Tuning a minibinder against a bacterial TIR domain protein

The target was a TIR domain-containing protein from Actinomycetaceae: MSDNIQLFLSWAHDDAKLKESFLKLLKPRLRNARNHVFTWWEDSFILPGEEWKDEILTQLAEADYIVQLISPSFLASDFIRDYEIPGVGEAPLKKTLPVMLVDVPLDGSREFHQIDRRQIYRVLPGEARSYDYLENDPQRNRFVNGFVDAIVARVEGKGGYR

The starting design was a 64-residue minibinder: RIPISDLPEDEQEYIHLLPQYFAELPARELPNGSPEEFIARLRELMPQFEEAARRRVRELAAAR

In silico complex, binder last:
Amino acid sequence: MSDNIQLFLSWAHDDAKLKESFLKLLKPRLRNARNHVFTWWEDSFILPGEEWKDEILTQLAEADYIVQLISPSFLASDFIRDYEIPGVGEAPLKKTLPVMLVDVPLDGSREFHQIDRRQIYRVLPGEARSYDYLENDPQRNRFVNGFVDAIVARVEGKGGYR
Amino acid sequence: RIPISDLPEDEQEYIHLLPQYFAELPARELPNGSPEEFIARLRELMPQFEEAARRRVRELAAAR
């Protein structure tokens, strides 16, 4: 019997084209996962008026994981520190699945807002290579296949998120 | 429902920031809370998230 795993996508507006490229590869591969049913929500279509806010709150509360598409634009949008919600250095309330969409150095020179406390999925361990770095469709396909494997491993509690 | 791409770019940016802010929320907020308590807490924080997101959108627009 398959588990139902709800994913919520978090991404920066400036990354829209690259995000669409990435999701085009990701969606069918998640759909084909054998032991899990992945449902996911993204904000491509919203309810009119104020109803979309309630929908977003519900989807955020129900999500099992938040998939974070890491990029310079994504990281530039830090809110929690600006509005004095204490928690710098603490684990996030919701479980996360960060993936490197656009290269960001991992050498300590960049602020990751504690996201880097968990391994960020990327081309090679120890390198800040991203989906954007990859030059062709076969390389990008392999990247996304690996990401699906990493998601499944995380959901199953099998350790290492690449 | 309407496609978000039909909205002005600033509105699209605003909507995308809210999930980022939620993802940064520290675990201590509701470490053992029920789903109803999570939703109530998020609704309590929503005005702060919205204000921060609107400020951020204005900052980005000014940098253009």
């Amino acid at each position: 019997m398959s588990d139902n795993i709800q994913l919520f996508l978090s991404w920066a507006h400036d990354d829209a084209k690259l995000k669409e490229s990435f999701l085009k590869l990701l969606k069918p591969r998640l759909r084909n996962a054998r032991n899990h049913v992945f449902t996911w929500w993204e904000d491509s279509f919203i309810l009119p008026g104020e109803e979309w806010k309630d929908e977003i709150l519900t989807q955020l509360a129900e999500a099992d994981y938040i998939v974070q598409l890491i990029s310079p634009s994504f990281l530039a949008s830090d809110f929690i520190r600006d509005y004095e919600i204490p928690g710098v250095g603490e684990a996030p309330l919701k479980k996360t699945l960060p993936v490197m969409l656009v290269d960001v150095p991992l050498d300590g020179s960049r602020e990751f807002h504690q996201i880097d406390r968990r391994q960020i999925y990327r081309v090679l361990p120890g390198e800040a290579r991203s989906y954007d770095y990859l030059e062709n469709d076969p390389q990008r396909n392999r990247f996304v296949n690996g990401f699906v494997d990493a998601i499944v491993a995380r959901v199953e509690g099998k350790g290492g998120y690449r | 429902r309407i496609p978000i791409s039909d909205l002005p770019e600033d509105e699209q940016e605003y909507i995308h920031l809210l999930p980022q802010y939620f993802a940064e929320l520290p675990a201590r907020e509701l470490p053992n809370g029920s789903p109803e308590e999570f939703i109530a807490r998020l609704r309590e924080l929503m005005p702060q998230f919205e204000e921060a997101a609107r400020r951020r959108v204005r900052e980005l627009a000014a940098a253009r």

The site on the target included a loop from D43 to L47, a helix running from W52 to A61, strand residues such as F8 and I66, and a patch around F74, F79 and I80. The binder met it with an N-terminal loop and two helices. All structures and all effects of sequence changes described here were computed, not measured. Each candidate was made from the best design so far, called the parent, and compared with it.

The first candidate combined P19A and P26A in the binder's first helix. P19 had rested on target F8, and P26 on target G87 and E90. This variant was predicted to gain affinity and became the parent. A19 now lay against target D43 and A26 against L60, while binder F22 and A23 reached target I56 and F8. Backbone hydrogen bonds to target A91 and L93 disappeared. Proline lacks the amide hydrogen that helices use for hydrogen bonding, so the alanines may have let the helix settle differently, though neither can be credited alone.

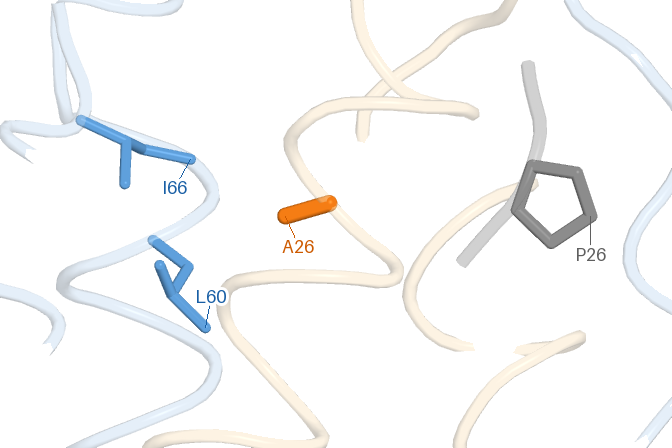
P26A near target L60 and I66, with the old binder laid onto the new pose, the old side chain gray, the new one orange and target residues blue. The close-ups each come from a single predicted structure, whose polar contacts are dashed; the description keeps to bonds found in a majority of the models.

P3V changed a proline in the binder's N-terminal loop that sat against target F45. In the prediction it did not move binding, and the parent stayed. Valine only grazed target S44 and F45, while binder I2 picked up target P48. Close packing at position 3 seemed dispensable.

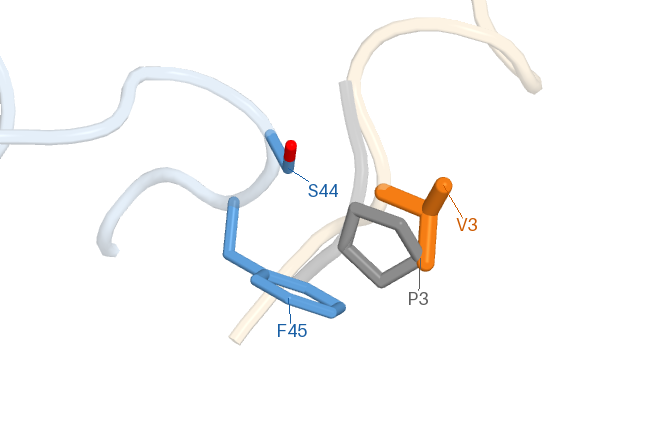
P3V with target S44 and F45.

R1L replaced the binder's first residue, which lay along target F45, I46 and L47 and formed a salt bridge with E55. The computed verdict was that binding was unchanged, so arginine was kept. Leucine preserved the packing without the salt bridge, suggesting that this charge pair added little.

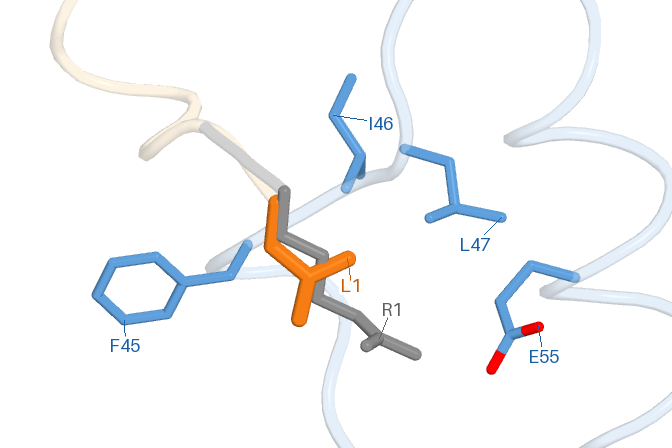
R1L with target F45, I46, L47 and E55.

E29L altered a glutamate in the binder's first helix that had only brushed target I85 and P86. It was predicted to make the binder more potent and was carried forward. Leucine had no steady contact with the target, although binder E9 and Q12 now met target H13, and binder F38 met L57. The contacts at position 29 itself did not explain the gain.

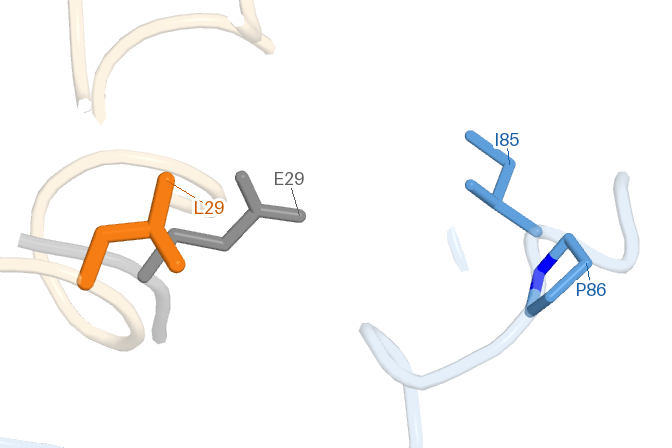
E29L with target I85 and P86.

E24D shortened an acidic side chain in the first helix that touched target I80 and sat near the like charge of D78. The variant was expected to keep the parent's affinity and was set aside. Aspartate made only glancing contact with target I80 and L93. Any relief from repulsion may have been offset by the lost packing.

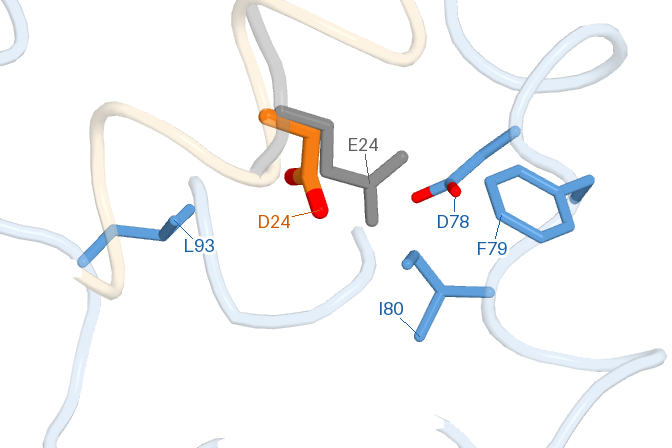
E24D with target D78, F79, I80 and L93.

L42G removed a side chain in the binder's second helix that had pressed on target L57. The substitution improved predicted binding, and this candidate became the parent. Glycine hardly touched L57, but binder I39 now reached target L57 and T58, and binder E24 gained a hydrogen bond to target Q68. Glycine usually destabilizes a helix, yet here the loss of bulk may have let neighboring residues fit the target better.

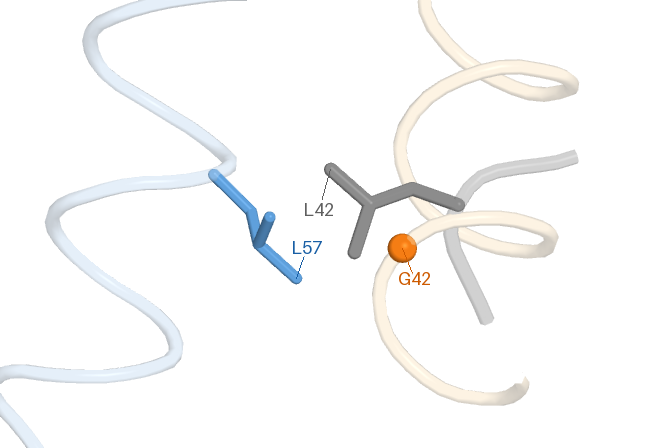
L42G with target L57.

The next candidate paired R1Y with L29E. Binder R1 had its packing on target F45 to L47 and its salt bridge to E55, while binder L29 lightly touched target V88. Together they left modelled binding unchanged, and neither was kept. Tyrosine covered the same loop and hydrogen bonded to target E55, and glutamate again brushed I85 and P86. Undoing E29L thus had no evident cost here, either because tyrosine compensated or because leucine mattered little in this parent.

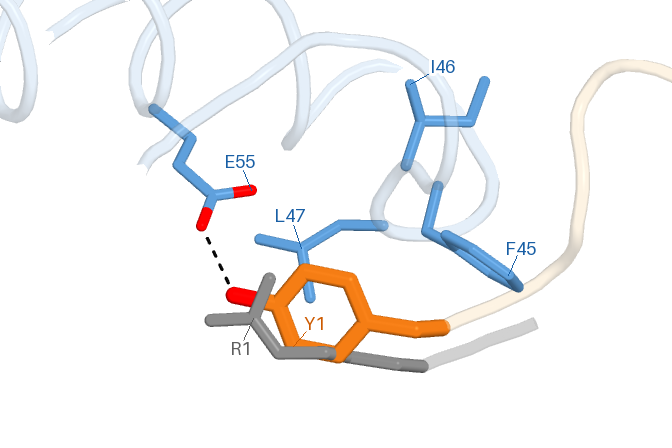
R1Y with target F45, I46, L47 and E55.

A23S added a hydroxyl to a first-helix residue nestled against target F8 and L60. The binder came out about as potent as the parent in the prediction, so alanine remained. Serine held those contacts, added target I66 and hydrogen bonded to S10. That bond may only have repaid the cost of taking a hydroxyl out of water.

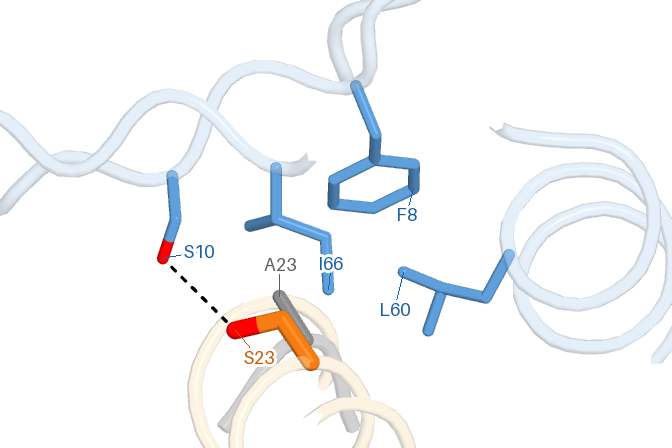
A23S with target F8, S10, L60 and I66.

A27L and R43K came together, one in each binder helix. A27 had been at the fringe of target I66, Q68, L93 and T96, and R43 had formed a salt bridge with target D54. The variant was predicted to retain the parent's affinity and was not adopted. Leucine settled against target I66, K95 and T96, whereas lysine lost the salt bridge. A gain and a loss could have cancelled, or both could have been minor.

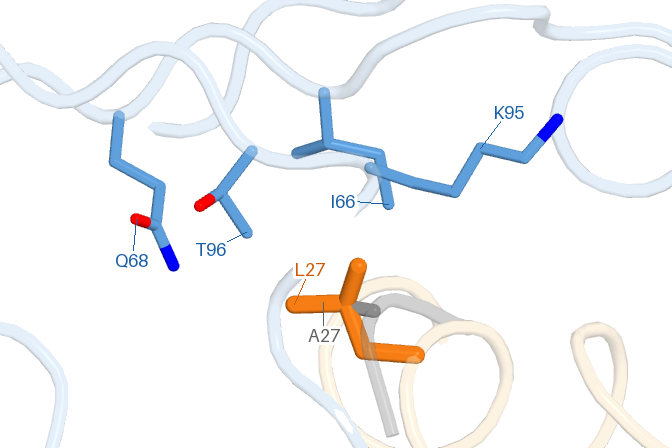
A27L with target I66, Q68, K95 and T96.

P3Y put an aromatic ring in place of the binder proline beside target F45. It made no real difference to computed binding, and proline stayed. Tyrosine also rested on F45, but binder R1 lost its hold on target I46, L47 and E55. As with valine, the loop appeared to adjust at little cost.

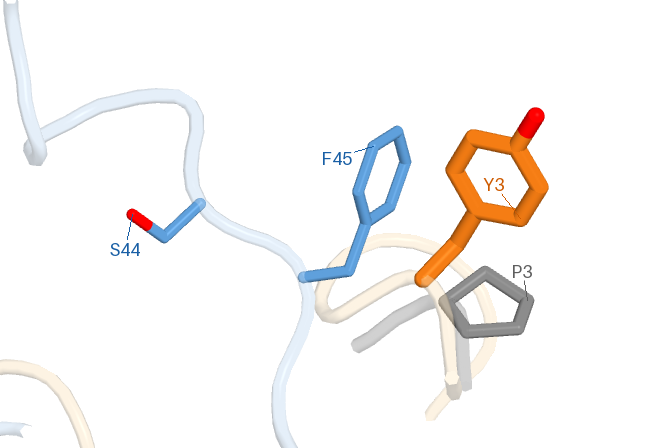
P3Y with target S44 and F45.

G42E placed a charged side chain in the second helix, where glycine had scarcely touched target L57. The prediction was that it greatly weakened binding, and it was rejected. Glutamate lay against L57, while binder F38 lost L57, I39 lost target T58, and E50 no longer packed against target K53. Both leucine and glutamate had now fared worse than glycine, which suggested crowding. Glutamate probably added the penalty of a charge against a nonpolar surface.

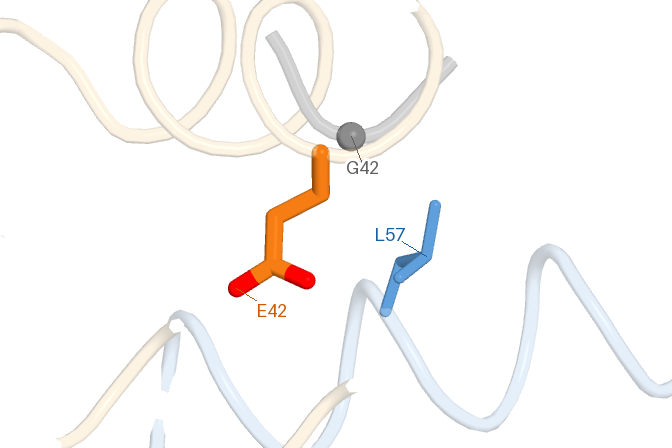
G42E with target L57.

A52L enlarged a second-helix residue that sat on target F79. The modelled binder was about as potent as before, so the parent stood. Leucine reached target D78 as well as F79, and binder E59 came near the like charge of D78. There seemed to be room for a larger side chain, but no net reward.

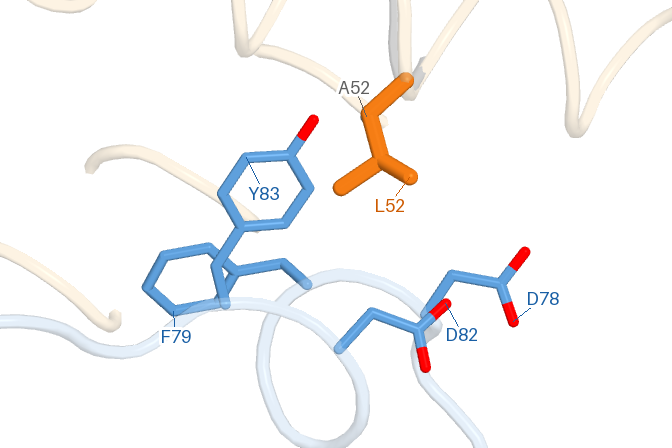
A52L with target D78, F79, D82 and Y83.

I39D exchanged a second-helix isoleucine that spanned target L57, T58 and A61. This variant was predicted to lose affinity and was discarded. Aspartate kept only a faint contact with L57. A short, charged side chain was probably a poor cover for this largely nonpolar face of the target helix.

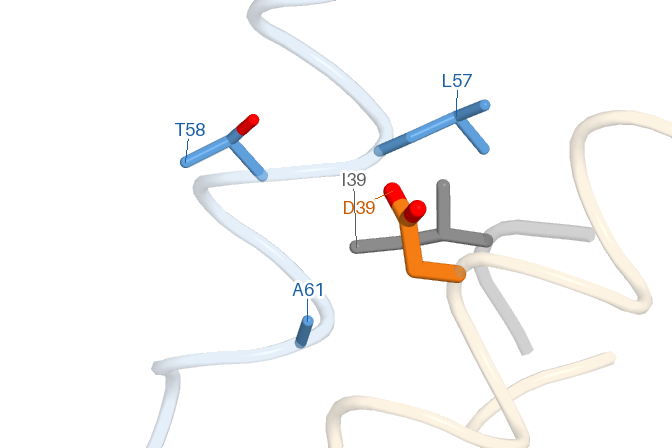
I39D with target L57, T58 and A61.

I2V trimmed a binder loop residue whose backbone hydrogen bonded to the backbone of target I46. Predicted binding did not shift, and isoleucine was retained. Valine made the same bond, as one might expect of an interaction that does not involve the side chain.

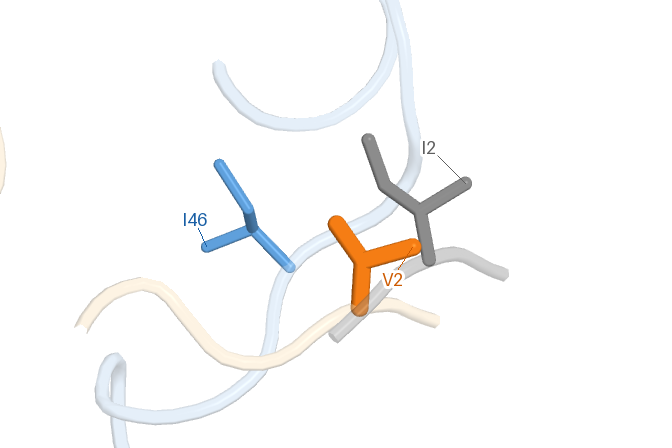
I2V with target I46.

L30F changed a leucine near the end of the binder's first helix that skimmed target L60 and A61. By the calculation, binding stayed much the same, and the substitution was dropped. Phenylalanine made firmer contact with A61, apparently too small an addition to matter.

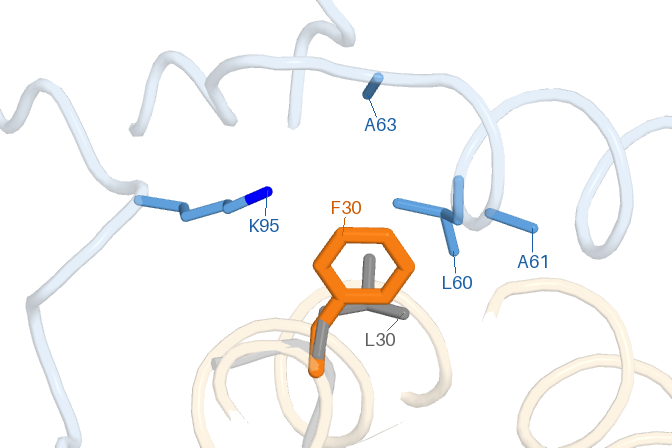
L30F with target L60, A61, A63 and K95.

L29Q made a polar residue of the binder leucine that just reached target V88. The binder was expected to be about equally potent, and leucine stayed. Glutamine touched V88 just as lightly. Together with the earlier return to glutamate, this argued against a specific hydrophobic role for position 29 and left the gain from E29L unexplained.

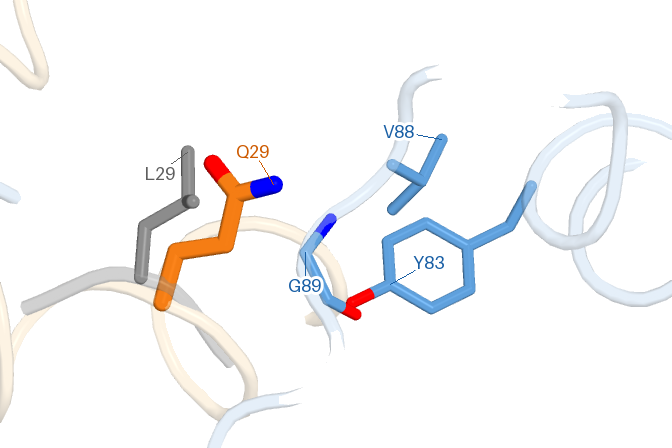
L29Q with target Y83, V88 and G89.

L25M swapped a first-helix leucine that leaned on target I85. The variant was predicted to match the parent's affinity and was not taken forward. Methionine leaned on I85 too, so the two nonpolar side chains seemed interchangeable. The hydrogen bond from binder H16 to target D43 also vanished without evident cost.

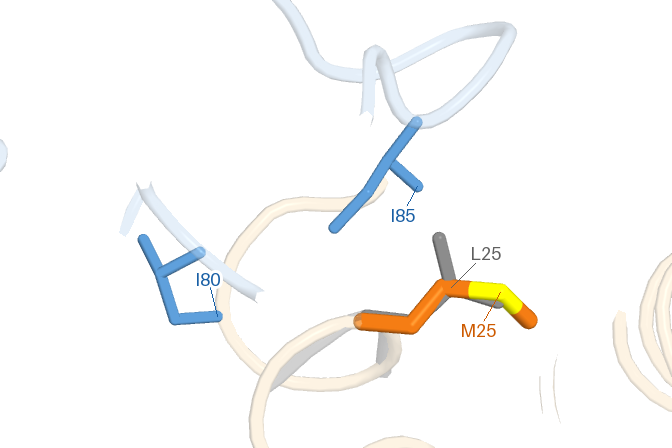
L25M with target I80 and I85.

M46Q replaced a second-helix methionine lying across target K53 and L57. It had no clear effect on modelled binding, so methionine was kept. Glutamine held K53 but let go of L57, while binder L18 gained contact with target K53. Position 46 appeared to tolerate an uncharged polar residue of similar length.

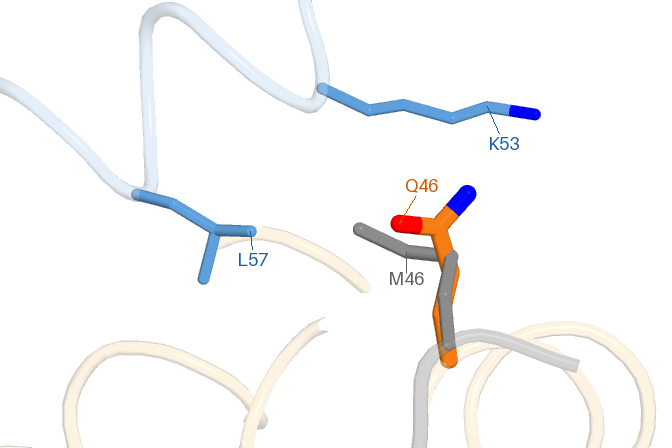
M46Q with target K53 and L57.

L18M altered a first-helix leucine set against target W52. The computed result was essentially unchanged binding, and the parent was retained. Methionine stayed on W52, which seemed to accept either nonpolar partner. Binder I39 lost target T58 and E50 lost its packing on target K53, so those losses alone were unlikely to account for the large drop seen with G42E.

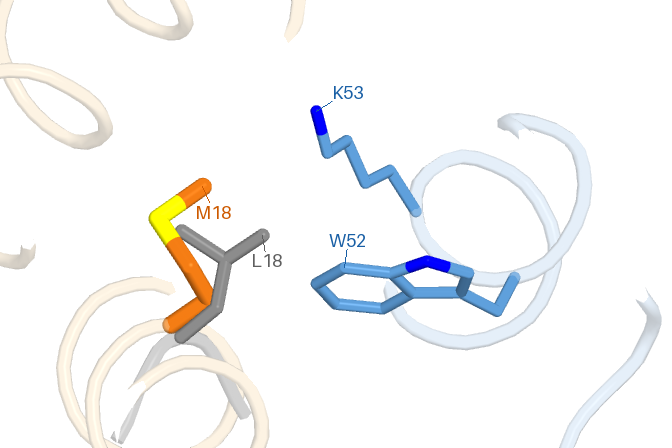
L18M with target W52 and K53.

The best design overall carried P19A, P26A, E29L and L42G. It was predicted to bind far better than the starting design, with a confidently modelled interface. Its sequence was: RIPISDLPEDEQEYIHLLAQYFAELAARLLPNGSPEEFIARGRELMPQFEEAARRRVRELAAAR

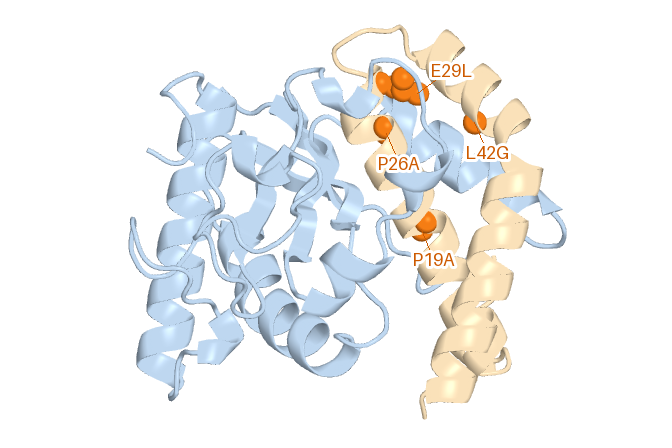
The whole final complex, with the target pale blue, the binder pale orange and the side chains that differ from the start shown as orange spheres.

What the predictions favored most clearly was a close, nonpolar fit along the target helix bearing L57, L60 and A61. Binder F22, A26, F38, I39 and M46 covered this face. Position 39 did better with isoleucine than with aspartate, and position 42 did best with glycine, perhaps because it made room for its neighbors. In the first helix, alanines at 19 and 26 were favored as a pair over prolines.

Elsewhere, the modelled interface rested on binder Y14, I15 and L18 around target W52, on Y21, F49 and A52 around target F79, and on A23 against target F8 and L60. Binder I2 and I4 paired through their backbones with target I46 and S44, and binder E24 hydrogen bonded to target S10 and Q68. Many of these residues were never varied, so their importance was inferred from the structure alone. Leucine or methionine served at 18 and 25, and alanine or serine at 23, while positions 1, 3, 30 and 52 accepted other side chains without predicted benefit.

Overall, the predictions favored keeping the first helix free of prolines at 19 and 26, keeping bulk out of position 42 and, above all, avoiding acidic side chains at 39 and 42, opposite target L57.